# Antibody Fv designs against a bacterial GTP-binding protein

Target, a bacterial GTP-binding protein or one domain of it: MNVEHHDLAHEFPEHREKIHSLKLGNAHFAKLFDAYHLVTKDVERLEGENVPVSDEVLEIQKKERIQLKDQLYAILIA

Starting Fv, numbered sequentially along each chain: VH: EVKLEESGGGLVQPGGSMKLSCVASGFKSNRYKVNWVRQSPEKGLEWVAEIEIGLDSDVTYYAESVKGRFTISSDKSKRSVYLQMNNLRAEDTGIYFCSLLNIDDEYWGQGTLVTVSS VL: QAVVTQESALTTSPGETVTLTCRSSTGAVTTKNDANWVQEKPDHLFTGLIGGTDYRYPGVPARFSGSLIGDKAALTITGAQTDDEAIYFCALKYDNIWVFGGGTKLTVL

Co-folded model of the target and the binder:
Amino acid sequence: MNVEHHDLAHEFPEHREKIHSLKLGNAHFAKLFDAYHLVTKDVERLEGENVPVSDEVLEIQKKERIQLKDQLYAILIA
Amino acid sequence: EVKLEESGGGLVQPGGSMKLSCVASGFKSNRYKVNWVRQSPEKGLEWVAEIEIGLDSDVTYYAESVKGRFTISSDKSKRSVYLQMNNLRAEDTGIYFCSLLNIDDEYWGQGTLVTVSS
Amino acid sequence: QAVVTQESALTTSPGETVTLTCRSSTGAVTTKNDANWVQEKPDHLFTGLIGGTDYRYPGVPARFSGSLIGDKAALTITGAQTDDEAIYFCALKYDNIWVFGGGTKLTVL
Repeated sequence: MNVEHHDLAHEFPEHREKIHSLKLGNAHFAKLFDAYHLVTKDVERLEGENVPVSDEVLEIQKKERIQLKDQLYAILIA
Repeated sequence: EVKLEESGGGLVQPGGSMKLSCVASGFKSNRYKVNWVRQSPEKGLEWVAEIEIGLDSDVTYYAESVKGRFTISSDKSKRSVYLQMNNLRAEDTGIYFCSLLNIDDEYWGQGTLVTVSS
Repeated sequence: QAVVTQESALTTSPGETVTLTCRSSTGAVTTKNDANWVQEKPDHLFTGLIGGTDYRYPGVPARFSGSLIGDKAALTITGAQTDDEAIYFCALKYDNIWVFGGGTKLTVL
């Protein structure tokens, strides 16, 4: 199975409660969270459906997914 | 370095039409937002329209004062956003700025002047 | 439509802490209003400072901070500098509609 589900709460189960509170109380975190959700769905779709896109389009999405995850994590551990 | 440049402003009569352009350079993103904001001495800064640029489709929003008269659109291959302004009124006079928001930064252009006068 | 209100003008001195406020006619400002702060310098040079209430954009000096204070959004400049003299606009989001305040002219003497 090559498609992985990148749900922030599954990736950081020890932070599940903080994720919920930050999404409600921190507008920047909420924007990062929503962007991470969207880019994750983009990558899963592009890889899982054999959609003919350029390597550049997919690589931009993968890079953004990593960057968003890192930013979200930095907020979670602060 | 990300740069935004507006163009297409000028003098136009009431009831006329004009198309503004916003060209972005120096960034790579598949998803971002572009806003048109206008400035006048009488109203200060006023938000006009937003386009949320997506991977497949875009979503647009308009200020009530321009809804039905203005259309925001994009050409992703040219990294350009447009504002088509129809049925222009004197109160549409101002300096029009584009601003680009990606997830973690915001950029502004230098503006283009639109004058609606007889 | 909502009205967003800012102080018309404030005066401060180098090294002082000054706070600019942003009030909504609809009630208390919350994080859902996604408060944004933008600086205007001559001639029409706009720089985004703060988004999402308290997120400082890259390259913005650390002396700028955003917050909610009481029912208002606030921009605080801790240790003002002479080149902070500018007009500061806030913008508040209502669903998918943005409304700008009238701007605060900050003078640094």

All structures and outcomes here were predicted by computation, and none was measured.

## Light-chain loops near target G25 and H28

On this prediction, light G52A with light Y55A made binding much weaker than in the starting design. In CDR-L2, light G52 had grazed target A27, H28 and K31, and light Y55 had packed on target H28. The variant could not be placed reliably. Losing the aromatic ring may have mattered, but the changes were not separated.

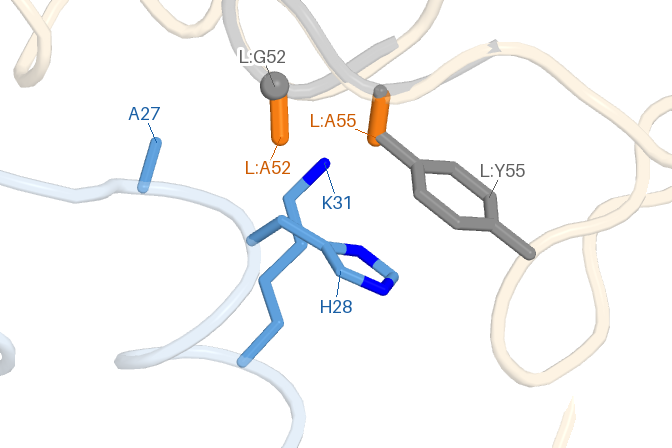
Light G52A and Y55A, laid onto the earlier pose near target A27, H28 and K31, with old side chains gray, new ones orange and target residues blue. Here and below, any dashes link polar atoms that lie close in one sampled model; the description keeps to bonds found in a majority of the models.

When light T31K was introduced, the modelled complex was about as tight as the running best, still the starting design. The CDR-L1 threonine had packed on target G25, which the lysine only brushed, while heavy R31 gained packing on target L38. The G25 contact seemed to matter little, and the change was not kept.

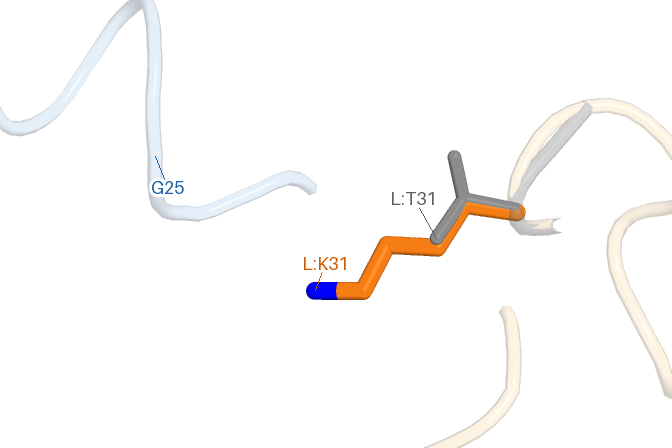
Light T31K near target G25, with the old binder laid onto the new pose.

## CDR-H1 and CDR-H3

Taken on its own, heavy S29G appeared to disfavor predicted binding. The CDR-H1 serine had hydrogen-bonded to target E64, and the glycine variant had no dependable pose. Glycine lacks the hydroxyl and makes a loop more flexible, either of which could account for the loss.

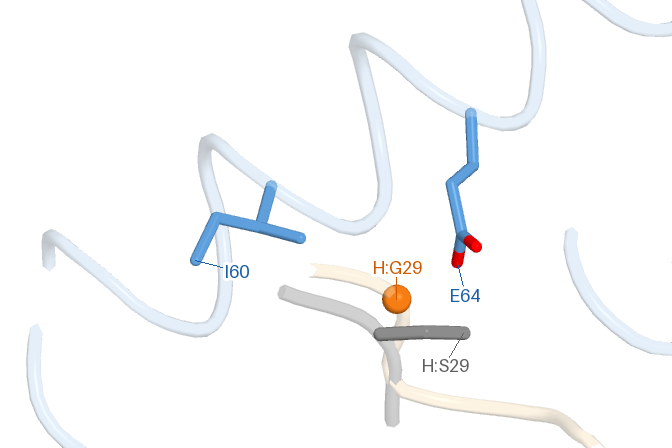
Heavy S29G near target I60 and E64.

Heavy D104Q was expected to leave affinity roughly intact. The longer, neutral side chain in CDR-H3 packed on target Q71, which the aspartate had only skimmed, but heavy I103 lost its packing on target L68. Gain and loss may have cancelled, and the running best stood.

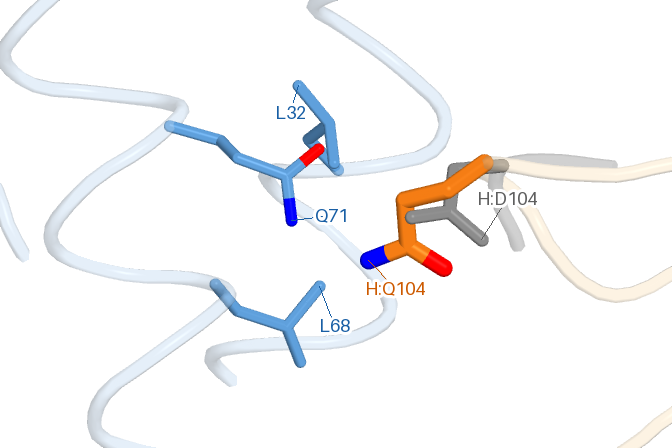
Heavy D104Q near target L32, L68 and Q71.

## Around target H28, K31 and D42

For light T31N, D34G and Y55W together, the predicted change in binding was a large decrease. The original residues had packed on target G25, formed a salt bridge with target K31 and packed on target H28, respectively. No credible pose emerged. Removing the acid opposite the lysine was one plausible cause, and the bulk of tryptophan another.

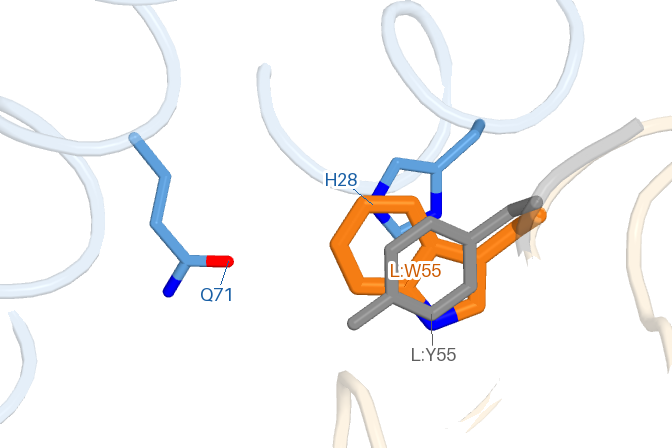
Light Y55W, laid onto the earlier pose near target H28 and Q71.

Heavy I103K and D104E with light D34G and G52A made predicted binding much weaker than the running best. Heavy I103 had packed on target K31, L32, A35 and L68, a largely nonpolar helical surface. The design put a charge there, removed the light D34 salt bridge and enlarged two residues that had scarcely met the target. Its placement was uncertain, and no single change could be blamed.

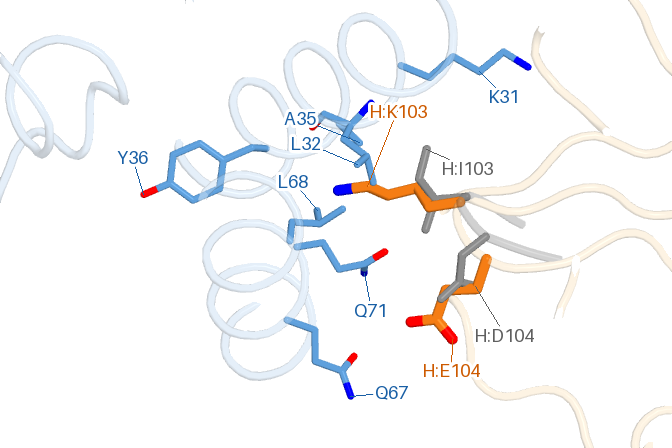
Heavy I103K and D104E, laid onto the earlier pose near target K31, L32, A35, L68 and Q71.

With heavy I103F and light Y55I, the modelled complex was weaker. Both positions stayed hydrophobic, but a ring replaced the branched chain on the target L32 patch, and the reverse happened at target H28. The pose was unreliable. Shape may have mattered at either site.

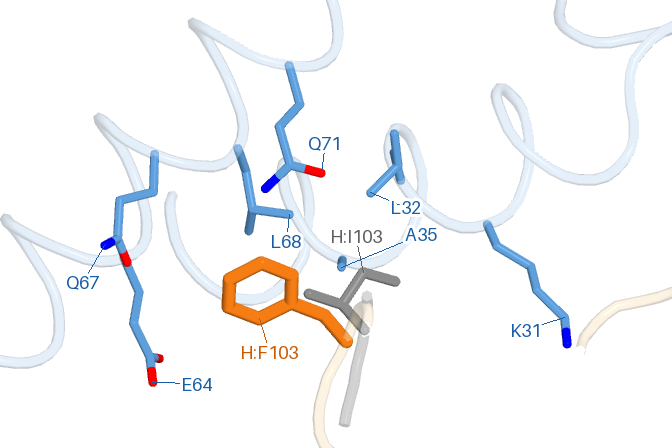
Heavy I103F near target K31, L32, A35 and L68.

Taken together, heavy L55G and light Y55V appeared to disfavor computed binding. They removed the CDR-H2 leucine that had packed on target D42 and the ring that had lain on target H28. Either loss could have contributed, and no trustworthy pose was available to tell them apart.

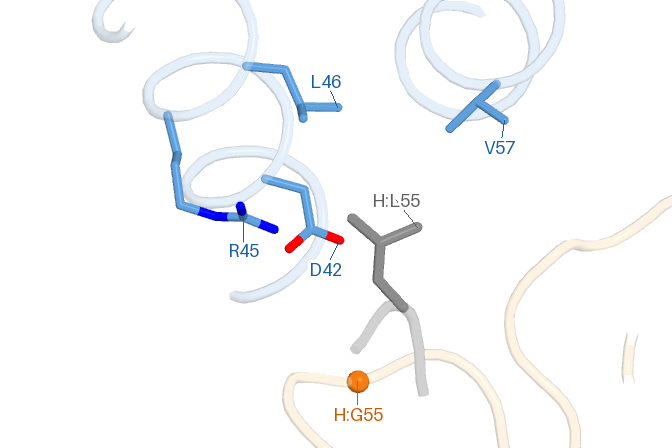
Heavy L55G, laid onto the earlier pose near target D42, R45, L46 and V57.

Heavy I103R was expected to lower affinity sharply. The model could not settle on a pose, but this change stood alone. A long, positive side chain probably suited neither the nonpolar target L32, A35 and L68 nor the like charge of target K31.

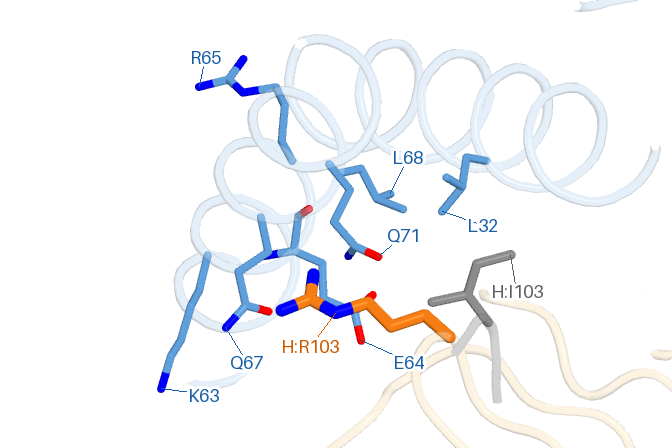
Heavy I103R, laid onto the earlier pose near target L32, E64 and L68.

For light Y55R, the prediction was a large decrease in binding, with no convincing pose. Tyrosine can lay a flat ring against a histidine such as target H28, and the flexible, charged arginine presumably could not reproduce that fit. The starting design remained the running best.

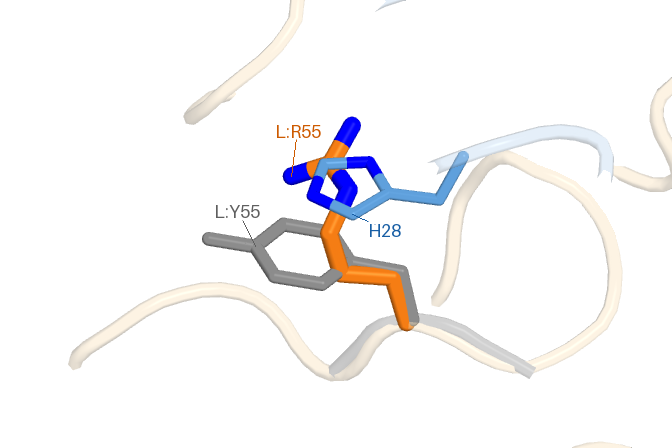
Light Y55R, laid onto the earlier pose near target H28.

## Heavy 55 and the salt bridges

On this prediction, heavy L55V made binding weaker. Valine is a carbon smaller than the leucine that had packed on target D42 and may have fallen short of the helix, although the pose was too uncertain to show it.

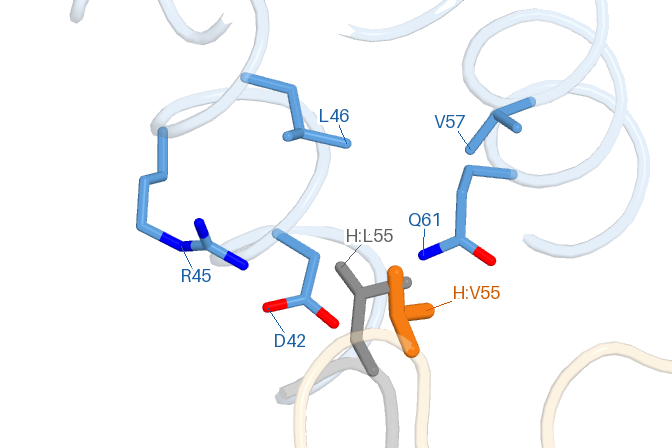
Heavy L55V near target D42, R45, L46, V57 and Q61.

When heavy K28E and light D34Y were introduced, the modelled complex was much weaker. Heavy K28 had formed a salt bridge with target E56, and light D34 with target K31. Reversing the first charge and removing the second presumably cost both pairings, though no reliable pose confirmed this.

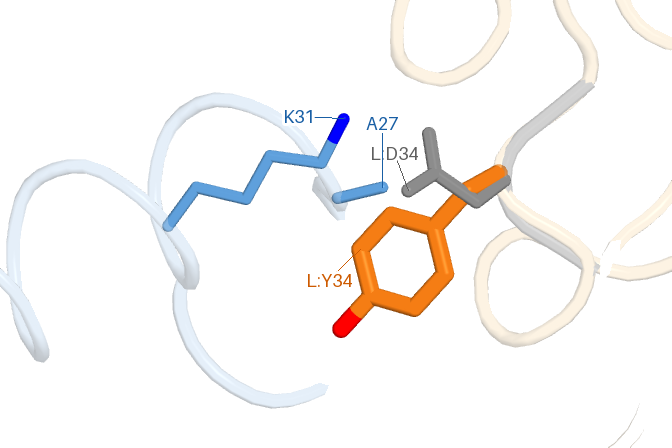
Light D34Y, laid onto the earlier pose near target A27 and K31.

Taken on its own, heavy L55I appeared to favor predicted binding and became the running best. Isoleucine kept the packing on target D42 and also reached target Q61. Heavy N30 gained packing on target V57, and heavy R31 on target L38. Isoleucine branches like valine but has leucine's volume, suggesting that the site needed enough aliphatic bulk.

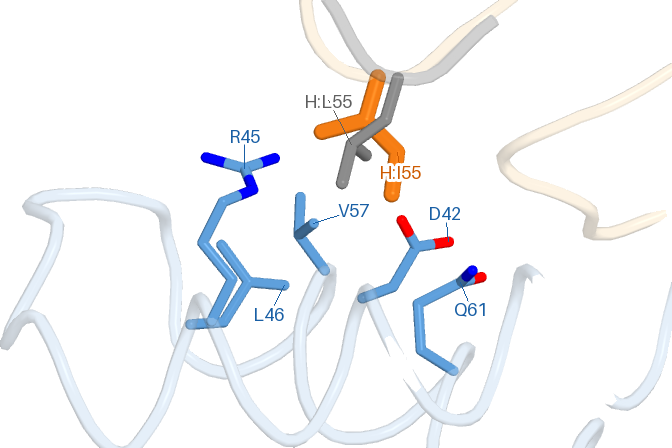
Heavy L55I near target D42, R45, L46, V57 and Q61.

Heavy R31Q with light G52R was expected to lower affinity greatly from the new running best. Heavy R31 had packed on target L38 and formed a salt bridge with target D42, which neutral glutamine cannot do. Light R52 also brought a positive charge near target K31. Either could have hurt, and the pose was unresolved.

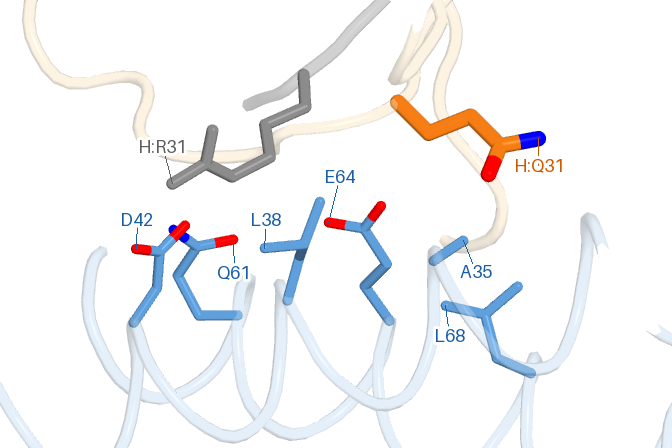
Heavy R31Q near target L38, D42, Q61 and E64.

For heavy S29T, I55F and I103L, the predicted change in binding was a decrease. Heavy T29 lost the hydrogen bond to target E64, and heavy L103 only grazed the target where isoleucine had packed. Heavy F55 left target D42 and packed on target L46, V57 and Q61. Heavy R31 gained contacts with target V39, Q61 and E64, but heavy K28 lost its salt bridge and heavy N30 its hold on target V57. These modest substitutions apparently shifted the interface at a net cost.

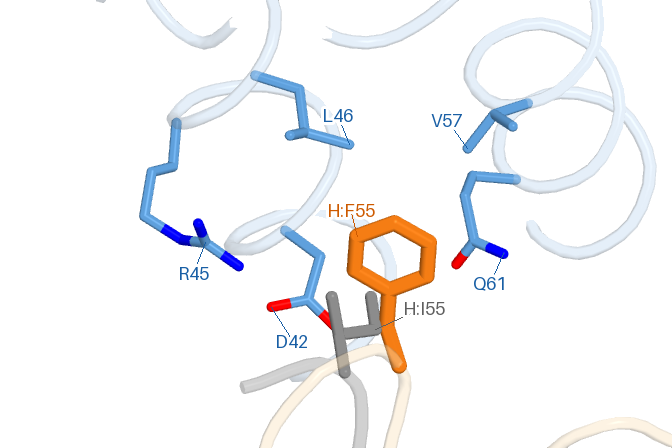
Heavy I55F near target D42, L46, V57 and Q61.

## Heavy and light loops across the site

Heavy N30L, N102F and E106L with light G52D made predicted binding stronger, and all four were carried forward. Heavy L30 gave up the asparagine's hydrogen bonds to target V57 and Q61, kept its packing on target V57, I60 and Q61, and bonded through its backbone to target E64. Light D52 packed on target A27, H28 and K31, adding a hydrogen bond to the histidine and a salt bridge to the lysine.

Heavy 102 and 106, in CDR-H3, made no lasting target contact before or after. Heavy R31 traded target L38 for Q61 and E64, and the heavy K28 salt bridge disappeared. The new polar contacts of light D52 were a plausible source of the gain, but were never isolated.

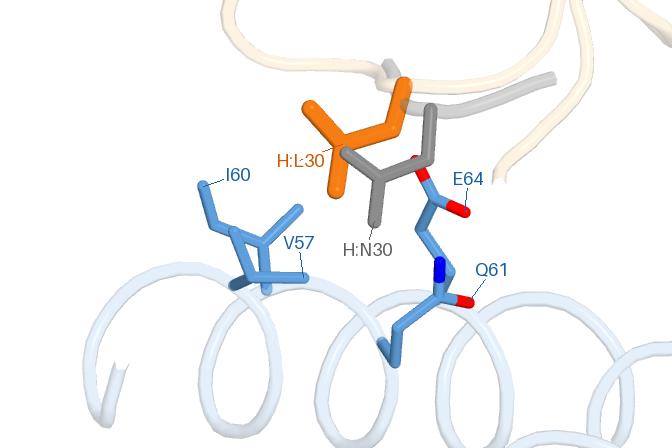
Heavy N30L near target V57, I60, Q61 and E64.

When light N33H and Y57Q were introduced, the modelled complex was tighter, giving a new running best. Neither position, in CDR-L1 and CDR-L2 respectively, touched the target consistently before or after, so direct contacts did not explain the result. Elsewhere, heavy F102 gained packing on target E64, heavy D104 hydrogen-bonded to target H28, and heavy R31 traded target Q61 for L38. Heavy L30 lost its contacts with target V57 and E64. The loops may have settled differently.

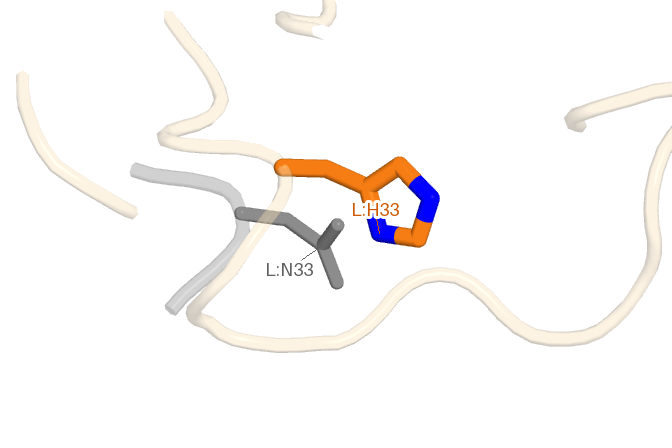
Light N33H, with no target residue close enough to be drawn.

Taken together, heavy R31K, heavy I55L and light D52S appeared to favor predicted binding and were kept. Heavy K31 retained the salt bridge with target D42 but not the packing on target L38. Heavy I55 had by then been only brushing the target, and leucine restored packing on target D42. Light S52 replaced a salt bridge to target K31 with a hydrogen bond and packed on target A27 and H28. Heavy L30 regained target V57 and lost Q61. The credit could not be divided.

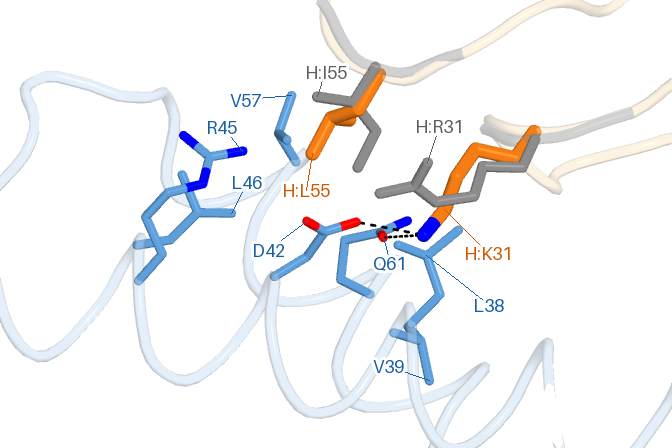
Heavy R31K and I55L near target L38, D42, R45 and Q61.

## What this target wants from a binder

That last design was the best overall, with a confidently modelled interface and far stronger predicted binding than the start. It carried heavy N30L, R31K, N102F and E106L and light N33H, G52S and Y57Q.

Final design: VH: EVKLEESGGGLVQPGGSMKLSCVASGFKSLKYKVNWVRQSPEKGLEWVAEIEIGLDSDVTYYAESVKGRFTISSDKSKRSVYLQMNNLRAEDTGIYFCSLLFIDDLYWGQGTLVTVSS VL: QAVVTQESALTTSPGETVTLTCRSSTGAVTTKHDANWVQEKPDHLFTGLIGSTDYRQPGVPARFSGSLIGDKAALTITGAQTDDEAIYFCALKYDNIWVFGGGTKLTVL

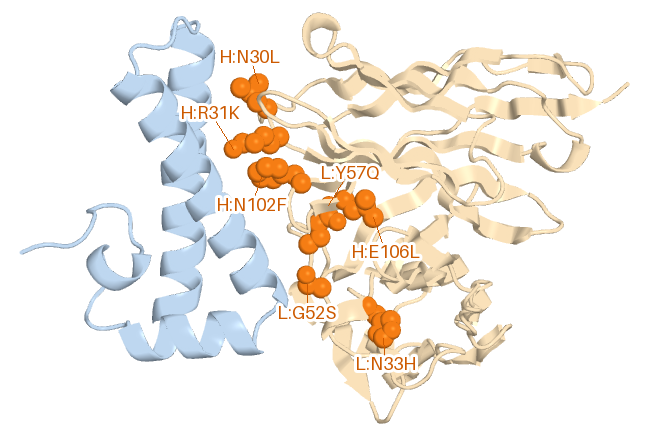
The final complex, with the target pale blue, the binder pale orange and side chains that differ from the start as orange spheres.

Around target H28 and K31, the predictions favored tyrosine at light 55, aspartate at light 34 and a small polar residue, serine or aspartate, at light 52. Heavy D104 also ended in a salt bridge with target K31, and heavy I103 packed on target K31 and L32. Every design replacing light Y55, light D34 or heavy I103 fared worse, although only light Y55R and heavy I103R were tested alone.

Around target D42, they favored a positive residue at heavy 31 and leucine or isoleucine at heavy 55, the preference apparently depending on the surrounding loops. Heavy D56, never varied, paired with target R45. On the helix bearing target V57, I60 and E64, the best design used heavy S29 as a hydrogen-bonding partner and heavy L30 and F102 for packing, while the heavy K28 salt bridge proved dispensable.

The predictions argued against arginine at heavy 103 or light 55, against shrinking heavy 29 or heavy 55 and, less directly, against removing the charges that faced target K31 and D42.